# Substitutions in an antibody Fv against an Acidithiobacillus recombinase

The surface that this antibody Fv covers on its target, a recombinase from Acidithiobacillus, is built from helices and their adjoining loops, and it mixes nonpolar side chains with acidic and basic ones. Every structure described here, and every gain, loss or tie in binding, is a computational estimate rather than a measurement.

Target sequence: MRYLLDTCVLSELVKKHPDPRVVTWVDAREAVGFLSVLTLGELQKGVAKLVDGDKRAMLQDWIDVDLRARFVGRILPVNEHIASAWGGITGAAEQRGEKLPAIDSLLAATALVHHLTVATRNIVDLQRCQVPVVDPWEQI

Starting Fv: VH: QVQLVQSGAEVKKPGSSVKVSCKASGYTSTNFDISWVRQAPGQGLEWIGGINPARDKINYNAKFQGRVTITVDKSTTTAYMELSSLRSEDTAVYFCARLPSLIPQKVFHVWGQGTTVTVSS VL: DIQMTQSPSSLSASVGDRVTITCKASQSIDEDLAWYQQKPGKAPKFLIYAADTRLSGVPDRFSGSGSGTDFTLTISSLQPEDFATYFCQQDYSFPFTFGQGTKLEIK

The two are predicted to dock like this:
């Protein structure tokens, strides 16, 4: 099974005290994990919000070196097919009376196009996009 | 799941070299951070050095700098540690150990079975 | 180099006892401390990182605490499988260093 890793999963790994359930889960699945370019964008936004200092520099280096090296060939762009799938997902949701968050619905569209399961703590929002979802904090 | 399998025991003469292998299964070369740790008979653990292939970075304990070489063959996911100019005090069990991916802690959650190196004349 | 000093060097205890092993760093290492268990003829087994965080699958009877220079590992109710040697390790700076070990023996 192949996975699309949400920002919250990667953010957990870089914490001073990362949750061991997430660490173990990700470590076991490193070869089948994928990222969206949107996830890189959200991580970069998080770095940009920090004051200058050692923490900001460490996180920037982690994104630029460690994260990119680990996911070479497995960082997925938002292309025409994903944009079209996103229109379908969001349009169907609006017919149900729901307005889906933009980033979550784009992640869901990426997962559908690439046949991936979304790994996230944000189960409810991603399930509303009707994609397979797992929660690494609740897996053994 | 993830396993580290080391090469077999070695008996060496003083002044010679030893090269220990450590083959990883279930990992790619880009996620293959390996350290080497030794344990002399009845003694504690001593970190020799480690390699981070993602950063092309090798760190050695200064005690071993100049005598130790750590390398990785990415195509076979095998790490190597070569210790030269062997002395009797280099007699120990040599372990390879792996660090978890992408976390800031430098801790060793997977260990090889150990390779006994005996240095005697 | 950061020196890690464990106390006691050895300890005799009975099944069901509560034991505490201490580890002292020669300088502040924040919470950058790990604990390992090692049985004779075996590789060390990883128990705890970040001073207090148990690896998945490590029994709840193992707990770690401390920050700065003073750290403890506590086993709240010893089981027969817990008789082993325990090591602390700092991961604050190179070279990574281990305590000399604490041998926990059956009384």
């Amino acid at each position: 099974m192949r996975y699309l890793l949400d920002t919250c999963v990667l953010s957990e790994l870089v914490k001073k005290h990362p949750d061991p359930r997430v660490v173990t889960w990700v470590d076991a699945r490193e070869a089948v994990g994928f990222l969206s370019v949107l996830t890189l964008g959200e991580l970069q936004k998080g770095v940009a919000k920090l004051v200058d200092g050692d923490k900001r520099a460490m996180l920037q280096d982690w994104i630029d070196v460690d994260l990119r090296a680990r996911f070479v060939g497995r960082i997925l762009p938002v292309n025409e097919h994903i944009a079209s799938a996103w229109g379908g997902i969001t349009g169907a949701a609006e017919q149900r009376g729901e307005k889906l968050p933009a980033i979550d619905s784009l992640l869901a569209a990426t997962a559908l196009v690439h046949h991936l399961t979304v790994a996230t703590r944000n189960i409810v929002d991603l399930q509303r996009c009707q994609v397979p979802v797992v929660d690494p904090w609740e897996q053994i | 799941q993830v396993q580290l399998v080391q090469s077999g025991a070695e008996v060496k003469k003083p002044g010679s070299s030893v090269k220990v292998s450590c083959k990883a299964s279930g990992y790619t070369s880009t996620n293959f951070d390996i350290s080497w740790v030794r344990q002399a008979p009845g003694q504690g653990l001593e970190w020799i050095g480690g390699i981070n292939p993602a950063r092309d970075k090798i760190n050695y304990n200064a005690k071993f700098q100049g005598r130790v070489t750590i390398t990785v063959d990415k195509s076979t996911t095998t790490a190597y540690m070569e210790l030269s100019s062997l002395r009797s005090e280099d007699t120990a069990v040599y372990f390879c150990a792996r660090l978890p991916s992408l976390i800031p802690q430098k801790v060793f959650h997977v260990w090889g079975q150990g390779t006994t190196v005996t240095v005697s004349s | 180099d950061i020196q890690m000093t464990q106390s006691p060097s050895s300890l005799s205890a009975s099944v069901g006892d509560r034991v505490t092993i201490t580890c002292k760093a020669s300088q502040s290492i924040d919470e950058d401390l790990a604990w390992y268990q090692q049985k004779p003829g075996k590789a060390p087994k990883f128990l705890i990182y970040a001073a207090d965080t148990r690896l998945s699958g490590v029994p709840d009877r193992f707990s770690g605490s401390g920050s700065g220079t003073d750290f403890t590992l506590t086993i709240s109710s010893l089981q027969p499988e817990d008789f082993a040697t325990y090591f602390c390790q700092q991961d604050y700076s190179f070279p990574f260093t281990f305590g000399q070990g604490t041998k926990l023996e059956i009384k």

Binder residues are marked heavy or light, and residues with no chain name belong to the target. Numbering runs sequentially along each chain and follows no antibody scheme. At the start, CDR-H3 lays heavy L102 and heavy I103 against L13 and its neighbours, heavy R55 forms salt bridges with D61 and D66, and the light chain meets H17, P18 and P20. Each mutant is made from, and compared with, the best design so far, called the template.

1. How would you characterise the effect of heavy P104F on binding? Very favourable: predicted binding improves greatly. The proline in CDR-H3 only grazes L13, V14 and K15, whereas phenylalanine packs against V14, M58, L59 and W62. Its large ring probably buries a nonpolar patch that proline leaves uncovered. Elsewhere, light D52 gains a hydrogen bond to H17, while heavy N31 leaves R70 and heavy I103 leaves P18. This mutant becomes the template.

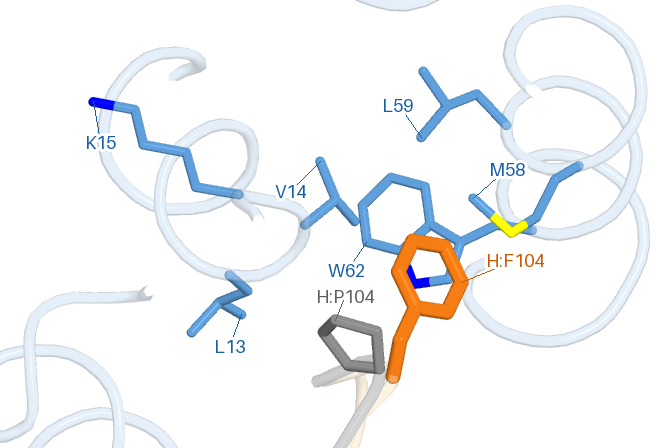
Heavy P104F beside V14, M58, L59 and W62, with the old side chain in gray, the new one in orange and target residues in blue. Here and below, any dashes link polar atoms that lie close in one sampled model; the text goes by what most predictions agree on, which may be fewer bonds.

2. If the heavy S101T mutant were made, would it lose grip on the target? No, its predicted grip stays about the same. In CDR-H3, serine hydrogen-bonds to E30, bonds to D27 through its own backbone and rests against R70. Threonine replaces these contacts with a hydrogen bond to R70, apparently an even exchange. The template keeps serine.

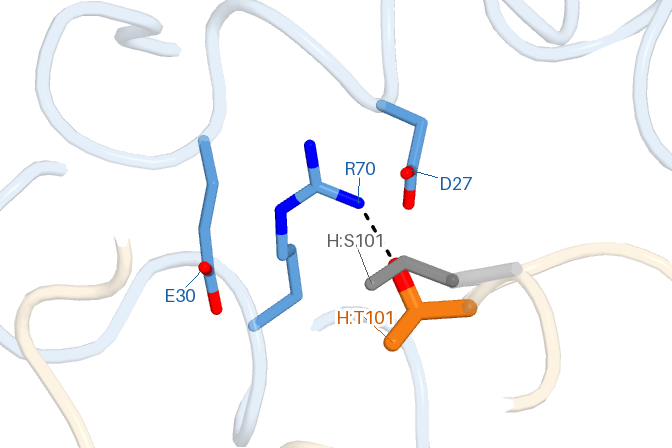
Heavy S101T with target residues D27, E30 and R70.

3. Is heavy F104Y best sorted as a stronger binder, a weaker binder or no change? A far weaker binder, by prediction. Phenylalanine lies against V14, M58, L59 and W62, but tyrosine retains only M58. The added hydroxyl is probably costly to bury in this nonpolar patch and displaces the ring. Light T53 also loses its hydrogen bond to H17, and new packing elsewhere on E30, A69 and H17 does not compensate. Phenylalanine stays.

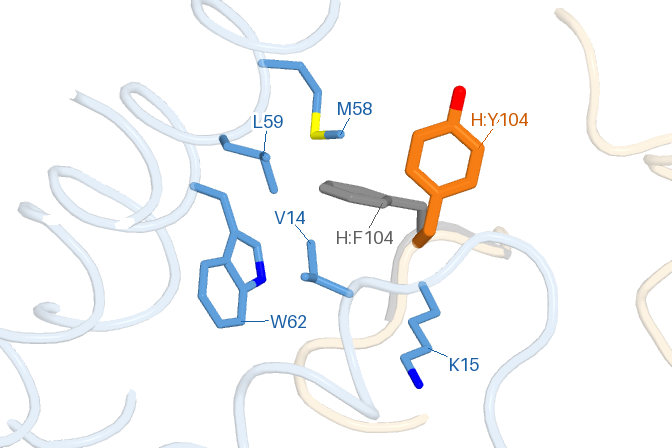
Heavy F104Y among target residues V14, M58, L59 and W62.

4. Would heavy R98K be worth keeping for binding purposes? Yes, computed binding improves with it. Arginine at the base of CDR-H3 forms salt bridges with D27 and E30, but also brings its positive charge close to R70. Lysine keeps the D27 bridge without that close approach, so relief from repulsion may outweigh the lost bridge to E30. The substitution joins the template.

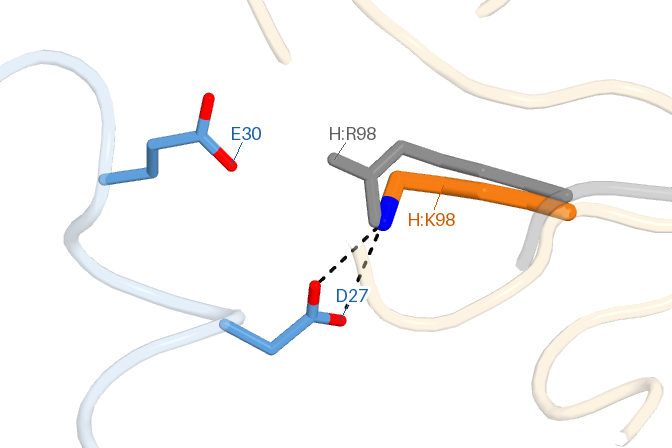
Heavy R98K with target residues D27 and E30.

5. Could you check whether heavy S101R gives the target a stronger partner than the template? It gives a weaker one in the model. Serine hydrogen-bonds to E30 and touches R70. Arginine forms salt bridges with D27 and E30 and adds backbone hydrogen bonding with D27, but puts like charge beside R70, and heavy N31 loses its hydrogen bonds to A69 and R70. Repulsion and crowding plausibly cost more than the bridges return. Serine stays.

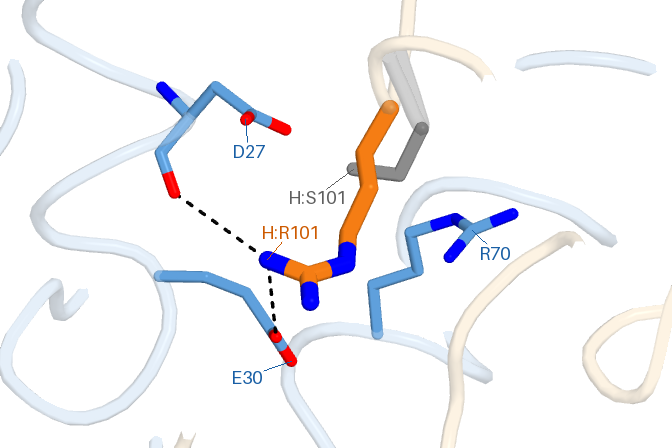
Heavy S101R beside target residues D27, E30 and R70.

6. What effect does light F96L have on binding? A favourable one: predicted binding improves. Neither phenylalanine nor leucine at this CDR-L3 position makes lasting contact with the target, and the only change elsewhere is that heavy S101 stops packing against R70. The contacts do not explain the gain, though an indirect effect on how the loops sit is possible. Leucine is carried forward.

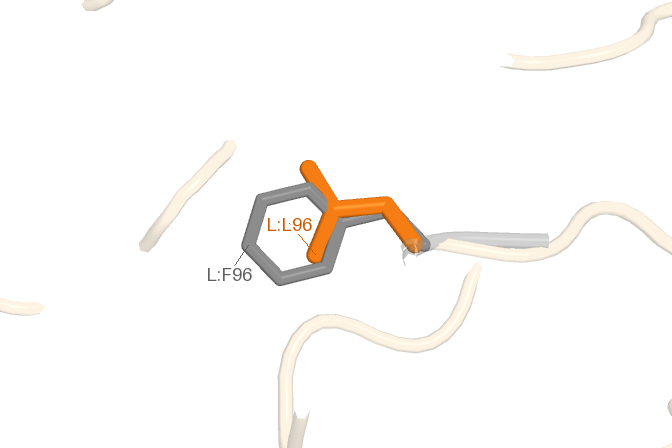
Light F96L, with no target residue near enough to be drawn.

7. Would the light D32E mutant lose grip on the target? No, its grip is expected to stay much the same. This CDR-L1 substitution keeps the negative charge and lengthens the side chain by one carbon. Although K16 is nearby, neither acid engages the target consistently, so the extra reach seems to buy nothing. The template is unchanged.

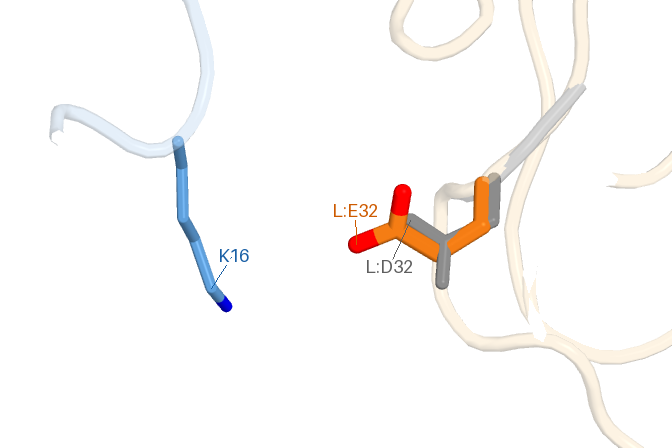
Light D32E with target residue K16.

8. Where does heavy P100R belong: stronger binder, weaker binder or no change? It is a weaker binder, as modelled. Proline in CDR-H3 rests on V23. Arginine keeps that contact and forms a salt bridge with D27, and light S56 gains a hydrogen bond to the P20 backbone. However, the bridges from heavy K98 to D27 and heavy D33 to R70 disappear, as does the bond from heavy N31 to A69. The new charge seems to compete for an acid that already has a partner. Proline stays.

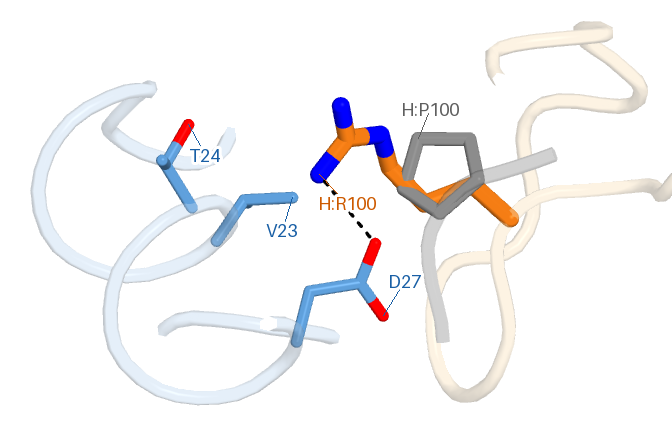
Heavy P100R with target residues V23, T24 and D27.

9. If heavy A54E were adopted, would it be worth keeping? No, predicted binding declines with it. Alanine in CDR-H2 only brushes V65, A69 and R70, while glutamate packs against the latter two and forms a salt bridge with R70. In exchange, heavy N31 loses its bond to A69, heavy S101 trades a hydrogen bond to D27 for packing, and heavy L102 no longer packs against W62. The new bridge may disturb a better arrangement, and alanine is retained.

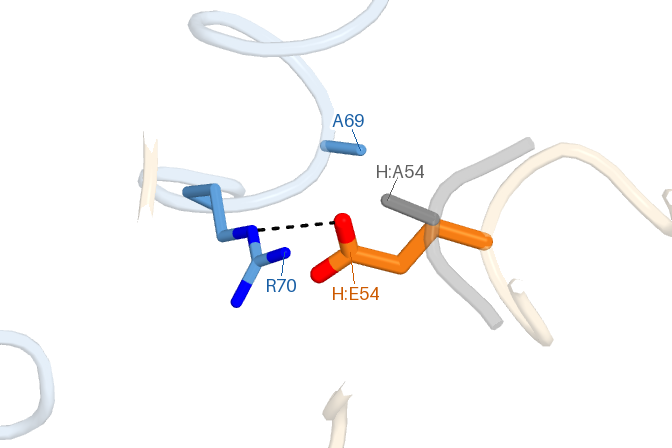
Heavy A54E beside target residues A69 and R70.

10. Does heavy I103V give the target a stronger partner than the template? No, the prediction is for an equivalent one. Isoleucine and valine, both branched and nonpolar, each sit against L13 and V23 from this CDR-H3 position. The extra carbon of isoleucine evidently matters little, and the template stands.

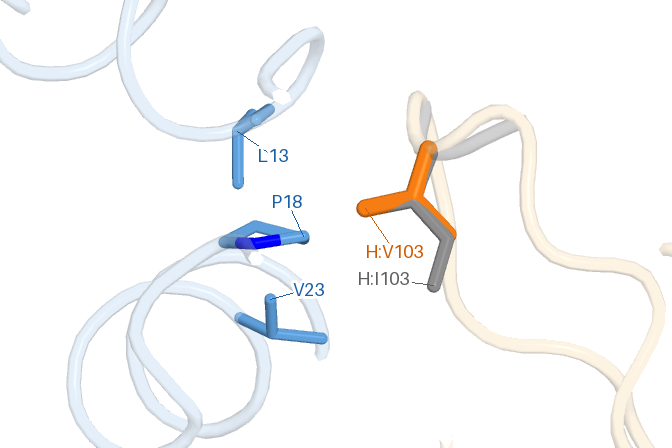
Heavy I103V with target residues L13, P18 and V23.

11. How does heavy N31M affect binding? The effect is neutral: computed binding is essentially unaltered. Asparagine in CDR-H1 hydrogen-bonds to the backbone of A69. Methionine instead lies against A69 and R70, and heavy H109 picks up contact with T24. The added packing appears to balance the lost bond, and asparagine remains.

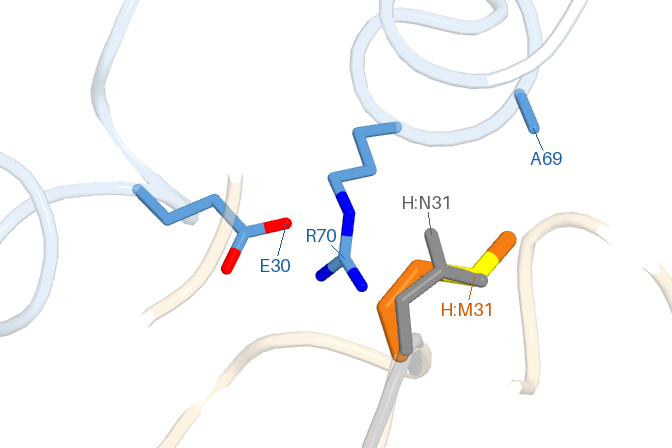
Heavy N31M with target residues E30, A69 and R70.

12. Would heavy Y27H loosen the Fv's grip? No, the modelled grip is about the same. Tyrosine in CDR-H1 hydrogen-bonds to E30, whereas histidine packs against R29 and V32 and makes a backbone-to-backbone hydrogen bond with A31. This stretch of the target seems to accept either arrangement. The template keeps tyrosine.

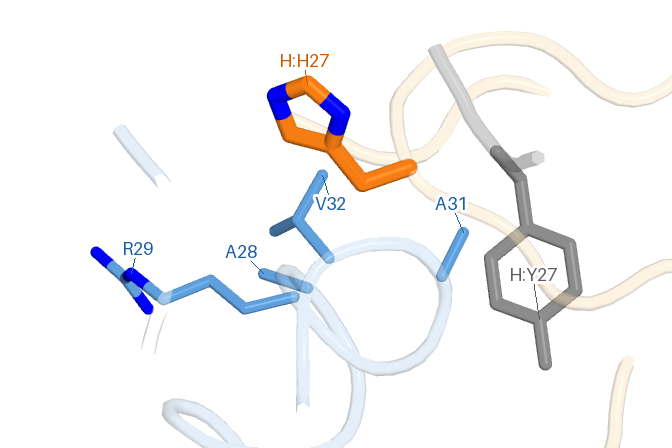
Heavy Y27H near A28, R29, A31 and V32, with the old binder laid onto the new pose.

13. Which bin takes light Y49S: stronger, weaker or unchanged? Weaker, according to the prediction. This framework tyrosine hydrogen-bonds to the backbone of P18 and lies against P18 and P20, while serine scarcely reaches P20. Aromatic rings pack well on prolines, and serine is probably too short to stand in. Hydrogen bonds from heavy S101 and heavy H109 to D27, and from heavy Q105 to K16, also vanish. New contacts, including a salt bridge from light D30 to K16, fall short of repairing the loss, so tyrosine stays.

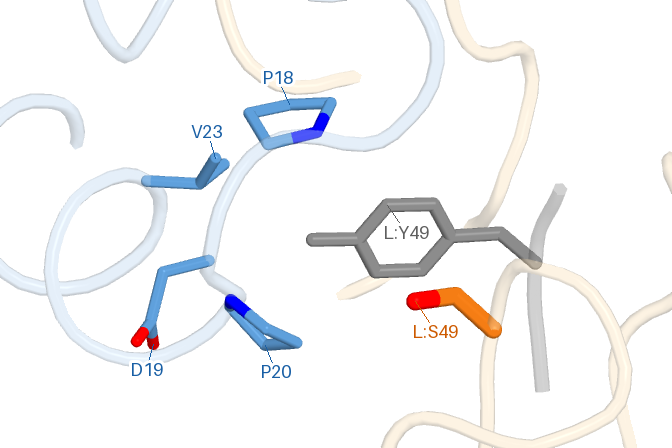
Light Y49S with target residues P18, D19, P20 and V23.

14. Is heavy Q105M worth adopting for binding? No, predicted binding falls sharply. Glutamine in CDR-H3 hydrogen-bonds to the backbone of K16 and touches P18. Methionine keeps the P18 contact but has no amide to make the bond. Heavy S101 also loses a hydrogen bond to D27 and heavy L102 comes off L67, although heavy S101 gains contact with R70 and light S56 with R21. The amide may anchor the whole loop, and glutamine is retained.

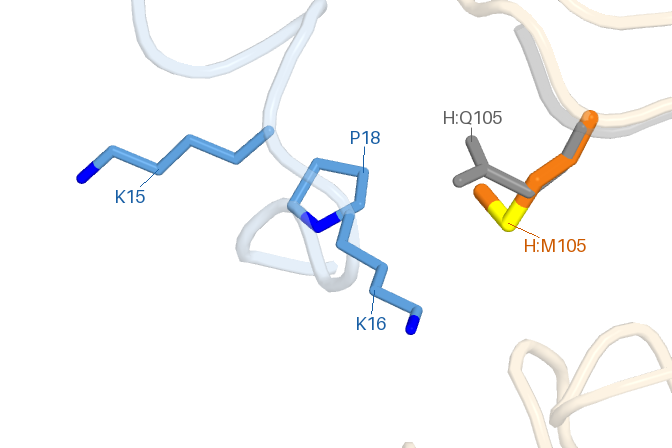
Heavy Q105M beside target residues K15, K16 and P18.

15. Can you tell whether heavy S29V offers the target a stronger partner? It offers an equivalent one, as computed. Serine in CDR-H1 only skims E30 and A31, and valine makes no persistent contact. Elsewhere, new packing on A28 and T24 seems to offset lost hydrogen bonds to A69 and D27 and lost packing on W62. Serine remains.

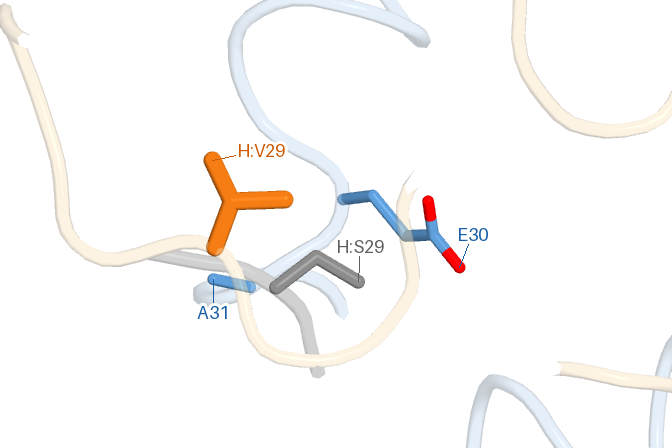
Heavy S29V with target residues E30 and A31.

16. How would you describe the effect of heavy T28M? Neutral: predicted binding hardly moves. Threonine and methionine alike make only glancing contact with A31, so this CDR-H1 side chain probably contributes little. Heavy H109 loses its hydrogen bond to D27 at no evident cost. The template keeps threonine.

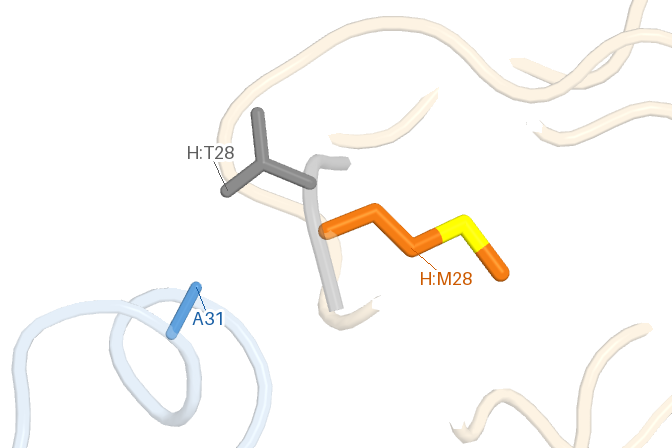
Heavy T28M with target residue A31.

The best design overall carries heavy P104F, heavy R98K and light F96L. It is predicted to bind far better than the starting Fv, and its interface is modelled with confidence.

Final Fv: VH: QVQLVQSGAEVKKPGSSVKVSCKASGYTSTNFDISWVRQAPGQGLEWIGGINPARDKINYNAKFQGRVTITVDKSTTTAYMELSSLRSEDTAVYFCAKLPSLIFQKVFHVWGQGTTVTVSS VL: DIQMTQSPSSLSASVGDRVTITCKASQSIDEDLAWYQQKPGKAPKFLIYAADTRLSGVPDRFSGSGSGTDFTLTISSLQPEDFATYFCQQDYSFPLTFGQGTKLEIK

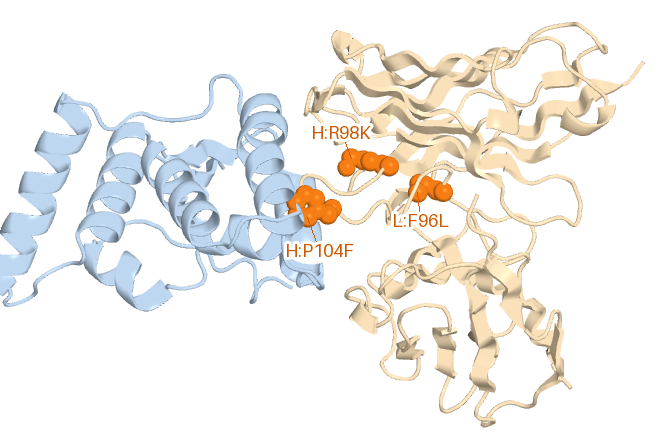
The whole final complex, with the target in pale blue, the binder in pale orange and the side chains that differ from the start as orange spheres.

Against this target, the predictions favour a nonpolar centre in CDR-H3. Heavy 104 does best with phenylalanine against V14, M58, L59 and W62, and far worse with proline or tyrosine. Heavy 103 accepts isoleucine or valine against L13 and V23. Heavy L102 packs among L13, W62, L67 and F71, although no mutant tests it.

Around that centre, the predictions favour glutamine at heavy 105 to bond with the K16 backbone, and tyrosine at light 49 to cover P18 and P20. Near D27, E30 and R70, they favour lysine over arginine at heavy 98, proline at heavy 100 and a small hydroxyl side chain at heavy 101. Heavy D33 and heavy R55 supply further salt bridges, also untested. Leucine is preferred to phenylalanine at light 96 for reasons the contacts do not reveal, while heavy 27, 28, 29 and 31 and light 32 tolerate the substitutions tried.

The changes to avoid, by these predictions, are adding a hydroxyl to the ring at heavy 104, removing the side chains that bond to the K16 and P18 backbones, and crowding new charges around D27, E30 and R70. Arginine at heavy 100 or 101 and glutamate at heavy 54 all gain salt bridges, yet each displaces existing contacts and lowers predicted binding.